# Tuning a minibinder against the Arabidopsis thylakoid lumenal 19 kDa protein

A leucine on a helix of the target, the chloroplastic thylakoid lumenal 19 kDa protein of Arabidopsis thaliana, formed a meeting point for the first and third helices of a 64-residue minibinder.

Target sequence: EGNQTYKIYYGTAASAANYGGYGGNSDRKTSAEYVYDVPEGWKERLVSKVEKGTNGTDSEFYNPKKKTEKEYLTFLAGFRQLAPRDVILNNLALSDVELQDLIAGADKVVSEERKDETGQVYYLYEIDGVGKHSLITVTCSKNRLYAHFVNAPAPEWNRDHDTLTHLRDSFKTVSSS

Starting binder: NRERLKRLARRVREEFRRALEEGDLEAFIRFIEELIRRSDDEEVRFFLQMVLSRARQAYEALNQ

The predicted pose of the binder on its target:
Amino acid sequence: EGNQTYKIYYGTAASAANYGGYGGNSDRKTSAEYVYDVPEGWKERLVSKVEKGTNGTDSEFYNPKKKTEKEYLTFLAGFRQLAPRDVILNNLALSDVELQDLIAGADKVVSEERKDETGQVYYLYEIDGVGKHSLITVTCSKNRLYAHFVNAPAPEWNRDHDTLTHLRDSFKTVSSS
Amino acid sequence: NRERLKRLARRVREEFRRALEEGDLEAFIRFIEELIRRSDDEEVRFFLQMVLSRARQAYEALNQ
């Protein structure tokens, strides 16, 4: 982490406007709905309309040297508040077979709640599963349920632990008021 | 109780997949809305709301 650098990804949740787009960069900062850090050298995977609808994924970045070391953001509209932490994780797993399997085989599943300086509540989950580590952050903001995922195979987690934890900690929704 | 929710989730995933393939997301959305109305279990309603949100997002993405 000491010599890792990062850039900031500004997410608008309006993916159709960003294909090959010219007017994204400066406008993204002022219109961003969420942000997270991306390690320099990671690549963006373009998310299709179908995947966005079926999985809720809005953005994803991955390590080109190991594509399963990655982070991605999902959101779902229609959620005004968080449910209890176990309900949230269980429901995410009902819709995500890989997550369900990871939890079922995990050595460790822990969670905690954090509040940022504005009082916004985030749930943090850490899953130390068979051959893979996952860090998940969930929050509700402006009628949306957001989930940010940081995933790595065990060797990459062992090597890159500090970087991946930084990515988890960098995700937040943007308050415009 | 947990097993019933897992069975429901499998059925809902299959119906969602079919609706995407057949282009009939409006019928699927109405189906999920009815299940929400009939459910008296908060965890089940939360799951169905997640599905409903995904279906509506898919509908809007495919029809714009």
């Amino acid at each position: 982490e000491g010599n890792q650098t990062y850039k900031i990804y500004y997410g608008t949740a309006a993916s159709a406007a960003n294909y090959g787009g010219y007017g994204g960069n400066s406008d993204r900062k002022t219109s961003a709905e969420y942000v997270y850090d991306v390690p320099e050298g990671w690549k963006e995977r373009l998310v299709s309309k179908v995947e966005k609808g079926t999985n809720g994924t809005d953005s994803e970045f991955y390590n080109p040297k190991k594509k399963t070391e990655k982070e991605y953001l999902t959101f779902l509209a229609g959620f005004r508040q968080l449910a209890p932490r176990d309900v949230i994780l269980n429901n995410l797993a009902l819709s995500d077979v890989e997550l369900q399997d990871l939890i079922a085989g995990a050595d460790k599943v822990v969670s905690e709640e954090r509040k940022d300086e504005t009082g916004q509540v985030y749930y943090l989950y850490e899953i130390d599963g068979v051959g893979k580590h996952s860090l998940i952050t969930v929050t509700c903001s402006k009628n949306r349920l957001y989930a940010h995922f940081v995933n790595a195979p065990a060797p990459e987690w062992n090597r890159d632990h500090d970087t991946l934890t930084h990515l988890r900690d960098s995700f937040k929704t943007v308050s415009s008021s | 109780n947990r097993e019933r929710l897992k069975r429901l989730a499998r059925r809902v995933r299959e119906e969602f997949r079919r609706a995407l393939e057949e282009g009939d997301l409006e019928a699927f959305i109405r189906f999920i809305e009815e299940l929400i109305r009939r459910s008296d279990d908060e965890e089940v309603r939360f799951f169905l709301q997640m599905v409903l949100s995904r279906a509506r997002q898919a509908y809007e993405a495919l029809n714009q």

That leucine, target Leu94, lay against binder Leu5, Ala9 and Phe47, while binder Arg13 hydrogen-bonded to its backbone. The binder's third helix also ran across target Phe79, Leu76 and Thr54. All structures and outcomes here were predicted by a model, and none was tested experimentally.

## 1. L20N

The L20N mutant ranked worse than the starting design, which remained the running best. Leu20, on the binder's first helix, had rested against target Thr54, whereas asparagine made no lasting contact. A polar amide is probably a poorer partner for threonine's methyl group.

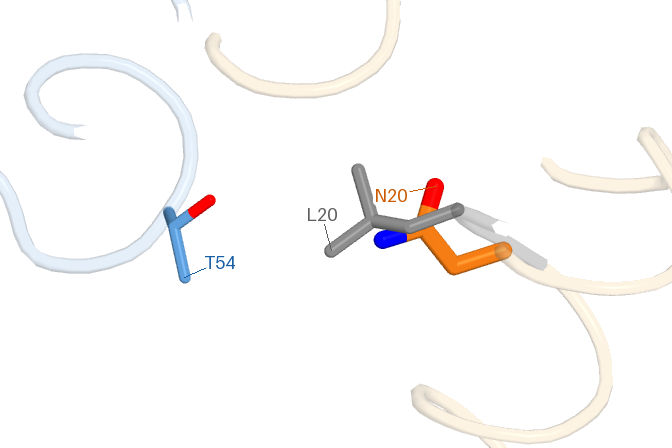
L20N beside target Thr54, with the old side chain gray, the new one orange and the target blue. Each close-up shows one of several predicted models, with close polar atoms joined by dashes; the text goes by what most predictions agree on, which may be fewer bonds.

## 2. S39T

S39T left predicted affinity essentially unchanged and was not kept. Neither serine nor threonine engaged the target from this binder loop, so the added methyl group presumably had little to offer.

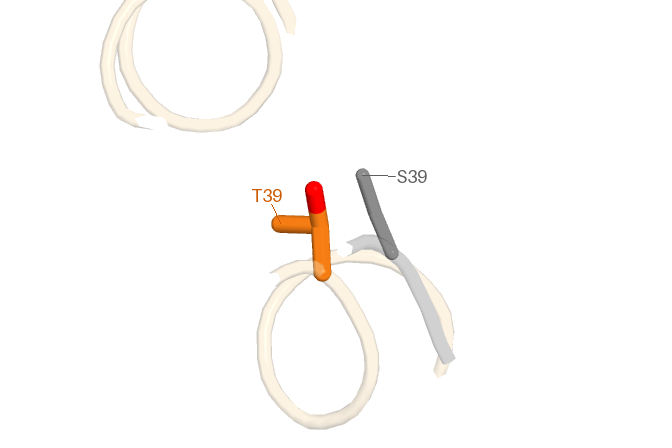
S39T, with no target residue near enough to draw.

## 3. F47Y

With F47Y, predicted affinity was higher, and the mutant became the running best. On the binder's third helix, both rings touched target Leu94, although phenylalanine's backbone hydrogen bond to target Asn91 was not seen with tyrosine here. The new hydroxyl had no consistent target partner, so the contacts do not explain the gain.

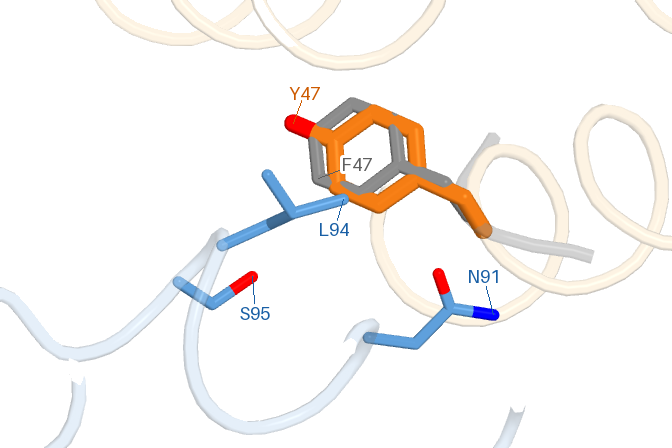
F47Y with target Asn91, Leu94 and Ser95.

## 4. R54H

R54H made binding less likely, by the model, and was dropped. Like arginine, histidine on the third helix bonded to the backbone of target Thr54 and touched Leu76. It added contact with target Asn55 but lost the hydrogen bond to Ser95, and binder Leu20, Ala58 and Ala61 lost packing. Arginine's longer reach may seat the helix better.

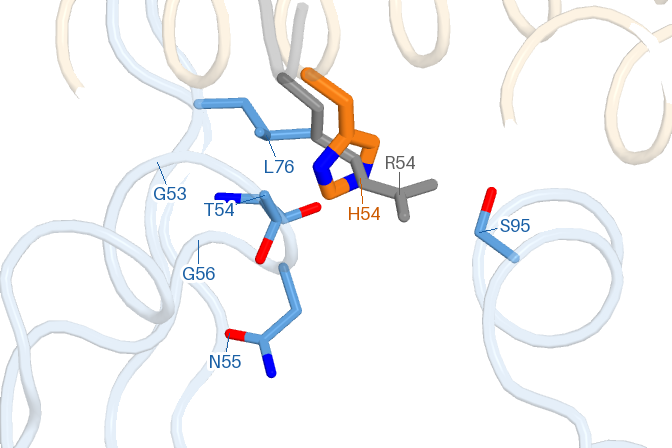
R54H with target Thr54, Asn55, Leu76 and Ser95.

## 5. R2K

The R2K mutant ranked about level with the running best, which stayed in place. Arg2, at the start of the binder's first helix, had hydrogen-bonded to target Asn90. Lysine kept the charge without a stable contact, while binder Glu43 picked up a bond to that asparagine, perhaps compensating.

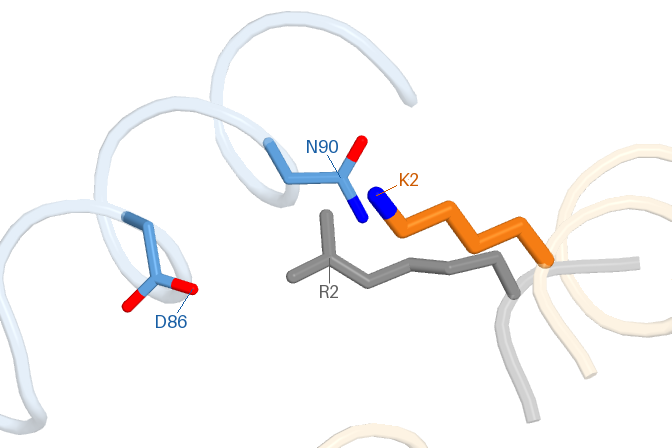
R2K near target Asp86 and Asn90.

## 6. R2T

Predicted affinity hardly moved with R2T, and arginine stayed. The short, neutral threonine gave up both the charge and the bond to target Asn90, suggesting that neither was essential.

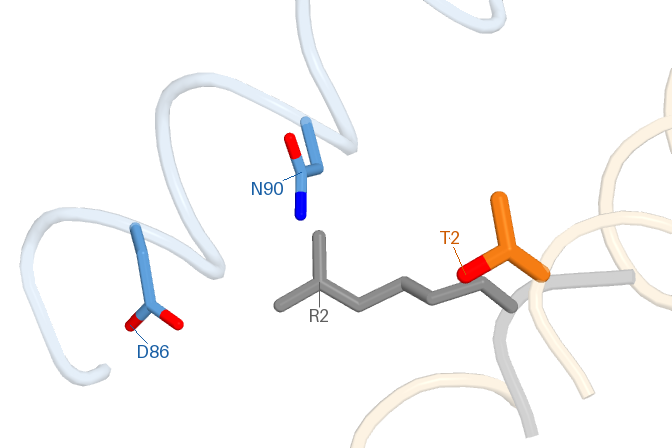
R2T near target Asp86 and Asn90.

## 7. R2H

R2H was about as likely to bind as the running best, by the model, and was not adopted. Histidine leaned against target Asn90, while binder Glu43 supplied a hydrogen bond in arginine's place. The exchange appeared roughly even.

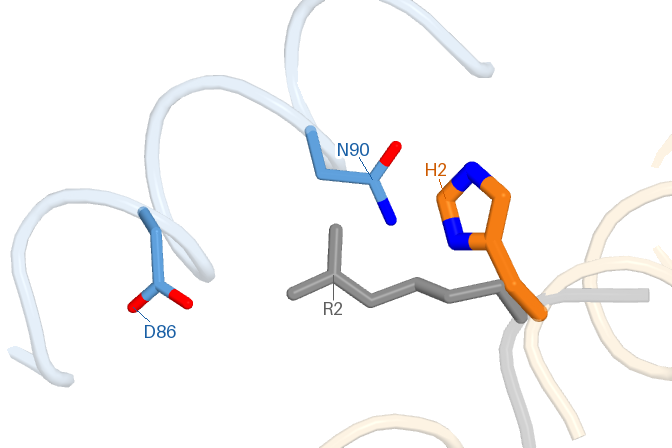
R2H alongside target Asp86 and Asn90.

## 8. R2Y

R2Y ranked slightly better and was carried forward. Tyrosine replaced the hydrogen bond to target Asn90 with packing against both Asn90 and Leu94, and binder Lys6 also met that leucine. Reaching this hydrophobic side chain, which the other position 2 residues had not done, may explain the small gain.

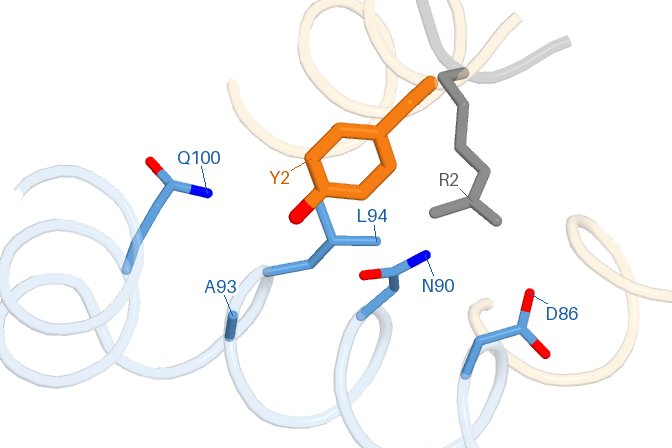
R2Y with target Asn90, Ala93, Leu94 and Gln100.

## 9. L5F

Predicted affinity was lower with L5F, so leucine stayed on the binder's first helix. Phenylalanine still touched target Leu94, but binder Tyr2 and Lys6 no longer did. The larger ring may have crowded its neighbours away from their shared partner.

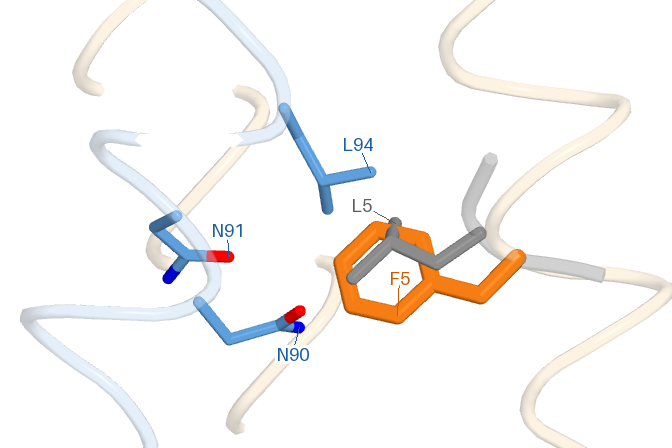
L5F with target Asn90, Asn91 and Leu94.

## 10. F46H

The F46H mutant ranked about the same and was set aside. On the binder's third helix, Phe46 had nestled among target Phe79, Ala83, Ile88, Asn91 and Leu145. Histidine kept the first two, touched target Val87 and hydrogen-bonded to Asn91. That polar bond may have offset the lost hydrophobic packing.

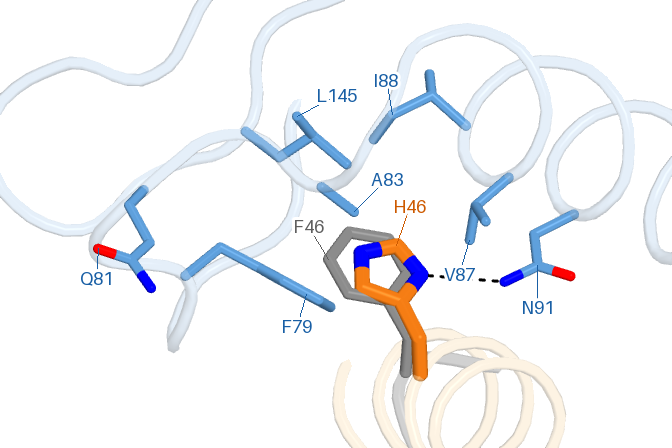
F46H among target Phe79, Ala83, Val87, Ile88, Asn91 and Leu145.

## 11. L5Y

L5Y gave slightly lower predicted affinity and was not kept. Tyrosine preserved the contact with target Leu94, but binder Lys6 shifted from that leucine to target Gln100. As with phenylalanine, a bulky ring seemed to disturb the neighbouring packing.

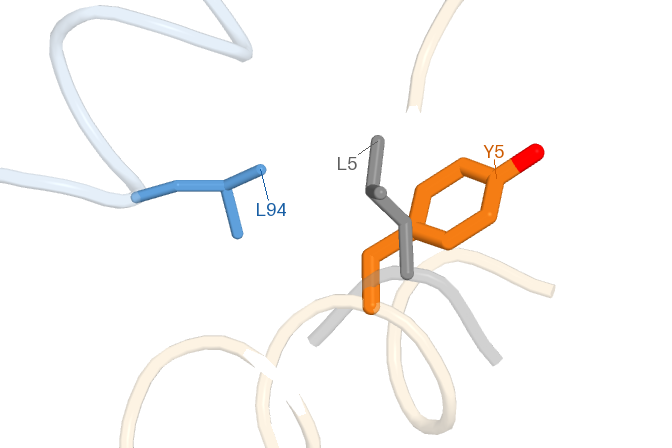
L5Y beside target Leu94.

## 12. Y47F

The reversal Y47F ranked worse, so binder Tyr47 remained. In this background, both residues touched target Leu94 and bonded through their backbone to Asn91, against which phenylalanine also packed. The preference for tyrosine thus held in both directions, though the contacts again gave no reason.

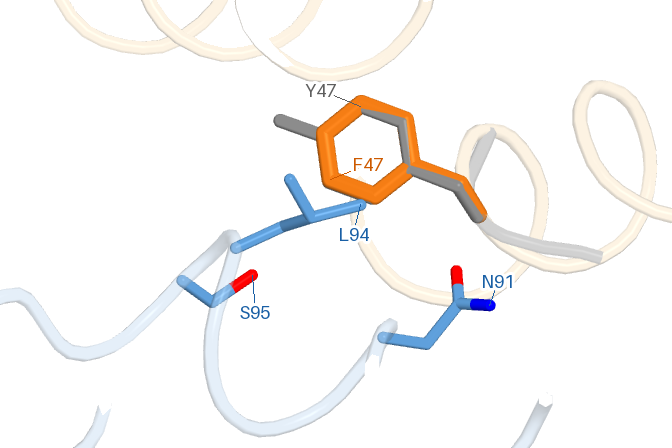
Y47F with target Asn91, Leu94 and Ser95.

## 13. L5H, L20V, D24R and E26G

Together, L5H, L20V, D24R and E26G made binding more likely, by the model, and all entered the running best. On the binder's first helix, His5 maintained contact with target Leu94, while the shorter Val20 only grazed target Thr54. Binder positions 24, in a loop, and 26, on the second helix, had no lasting target contact before or after.

Elsewhere, binder Tyr2 gained a bond to the backbone of target Asn90 and binder Lys6 reached target Gln100, while binder Arg54 traded its bond to target Ser95 for packing on Asn55. No single mutation can be credited.

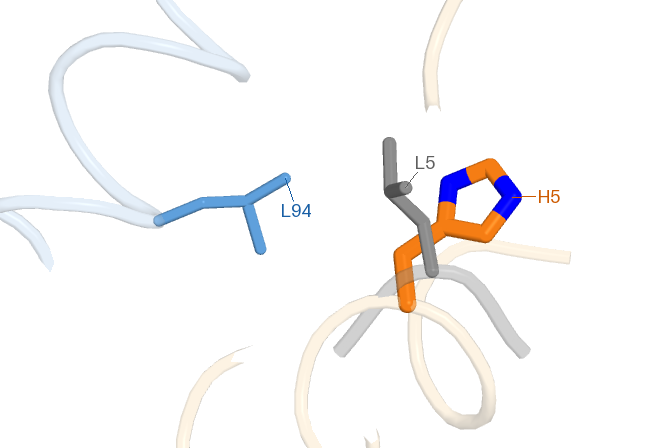
L5H beside target Leu94.

## 14. Y2R

Y2R made little difference to predicted affinity, and tyrosine was retained. Arginine hydrogen-bonded to target Asn90 but lost the ring's packing on Asn90 and Leu94, while binder Arg54 regained its bond to target Ser95. Tyrosine's earlier slight advantage apparently depended on its surroundings.

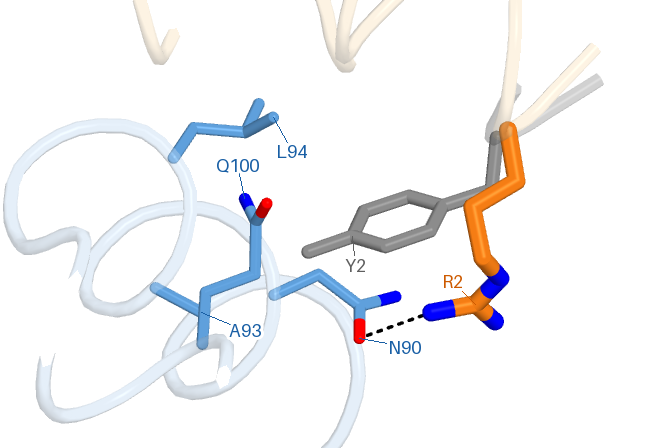
Y2R with target Asn90, Ala93, Leu94 and Gln100.

## 15. I32V

The I32V mutant ranked on a par with the running best and was not taken forward. Neither side chain engaged the target from the binder's second helix, and the smaller one appeared to be tolerated.

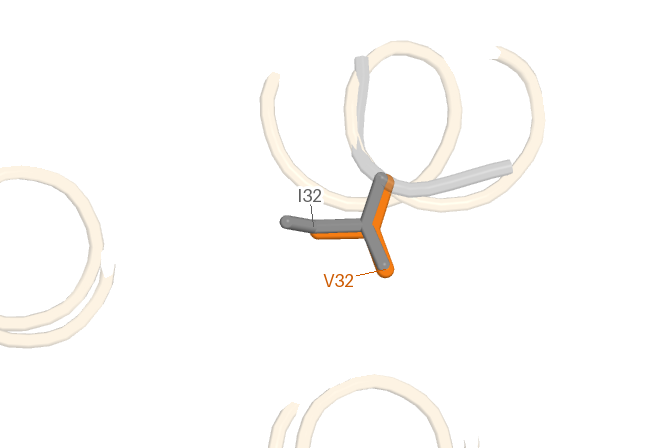
I32V, with no target residue close enough to show.

## 16. F46H

F46H, made in the current background, ranked better and became the running best. Histidine again kept target Phe79 and Ala83, gave up Ile88 and Leu145, and hydrogen-bonded to Asn91. That asparagine also gained a bond from the backbone of binder Glu43, while binder Tyr47 switched from bonding with it to packing against it.

Binder Arg54 recovered its bond to target Ser95, which the earlier F46H mutant had lost. Such differences may explain why a once neutral mutation helped after other positions had changed.

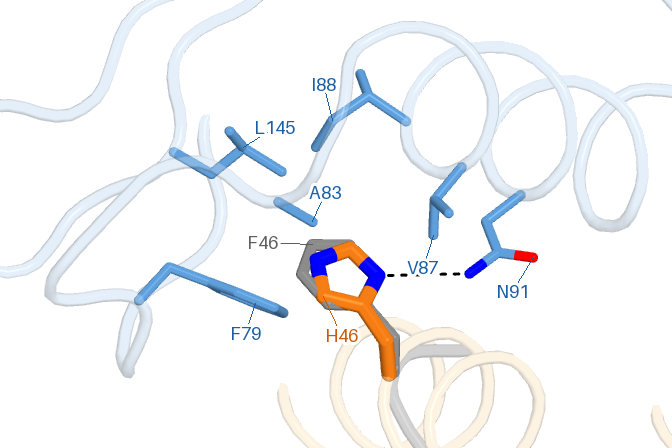
F46H among target Phe79, Ala83, Val87, Ile88, Asn91 and Leu145.

## 17. K6E

K6E lowered predicted affinity and was discarded. On the binder's first helix, Lys6 had touched target Leu94 and Gln100. Glutamate hydrogen-bonded to the glutamine but left the leucine, as did binder His5, and binder Glu43 came near the like-charged target Asp86. Lysine's longer hydrocarbon stem probably suited the leucine better.

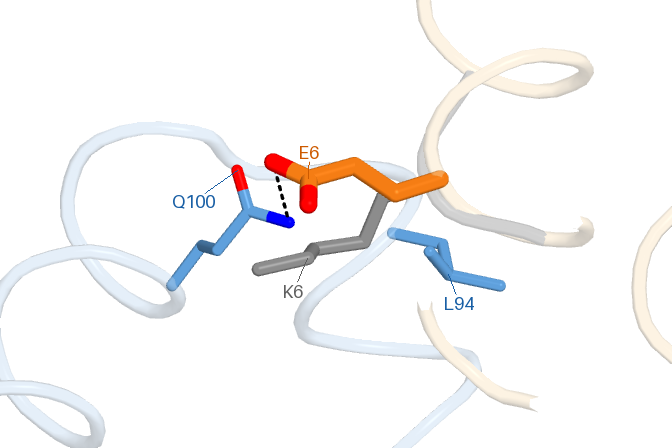
K6E with target Leu94 and Gln100.

## What this target wants from a binder

The best design overall was mutant 16, which ranked far better than the start and had a confidently predicted interface. It carried R2Y, L5H, L20V, D24R, E26G, F46H and F47Y.

Final binder: NYERHKRLARRVREEFRRAVEEGRLGAFIRFIEELIRRSDDEEVRHYLQMVLSRARQAYEALNQ

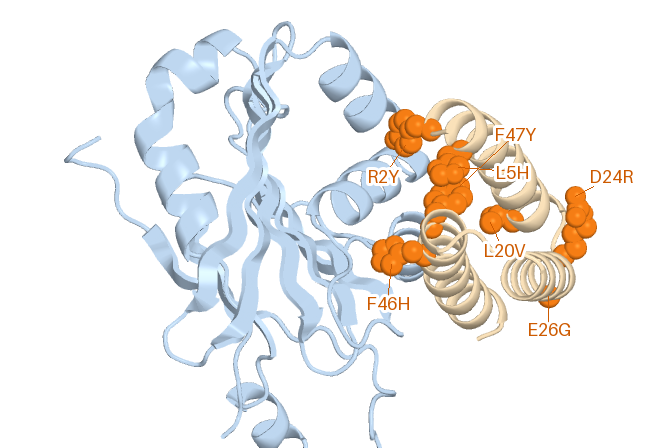
The final complex, with the target pale blue, the binder pale orange and side chains that differ from the start as orange spheres.

The predictions favored surrounding target Leu94 with binder positions 2, 5, 6, 9 and 47. Tyrosine was preferred to phenylalanine at 47, and lysine to glutamate at 6. Position 2 was permissive, with at most a slight lean toward tyrosine.

Along the binder's third helix, they favored arginine over histidine at 54, within reach of target Thr54 and Ser95. At 46 they favored a ring against target Phe79 and Ala83, with histidine, which also bonded to Asn91, ahead only in the later background.

They argued against phenylalanine or tyrosine at binder position 5 and asparagine at 20, while conservative mutations away from the interface, at 32 and 39, offered no predicted gain.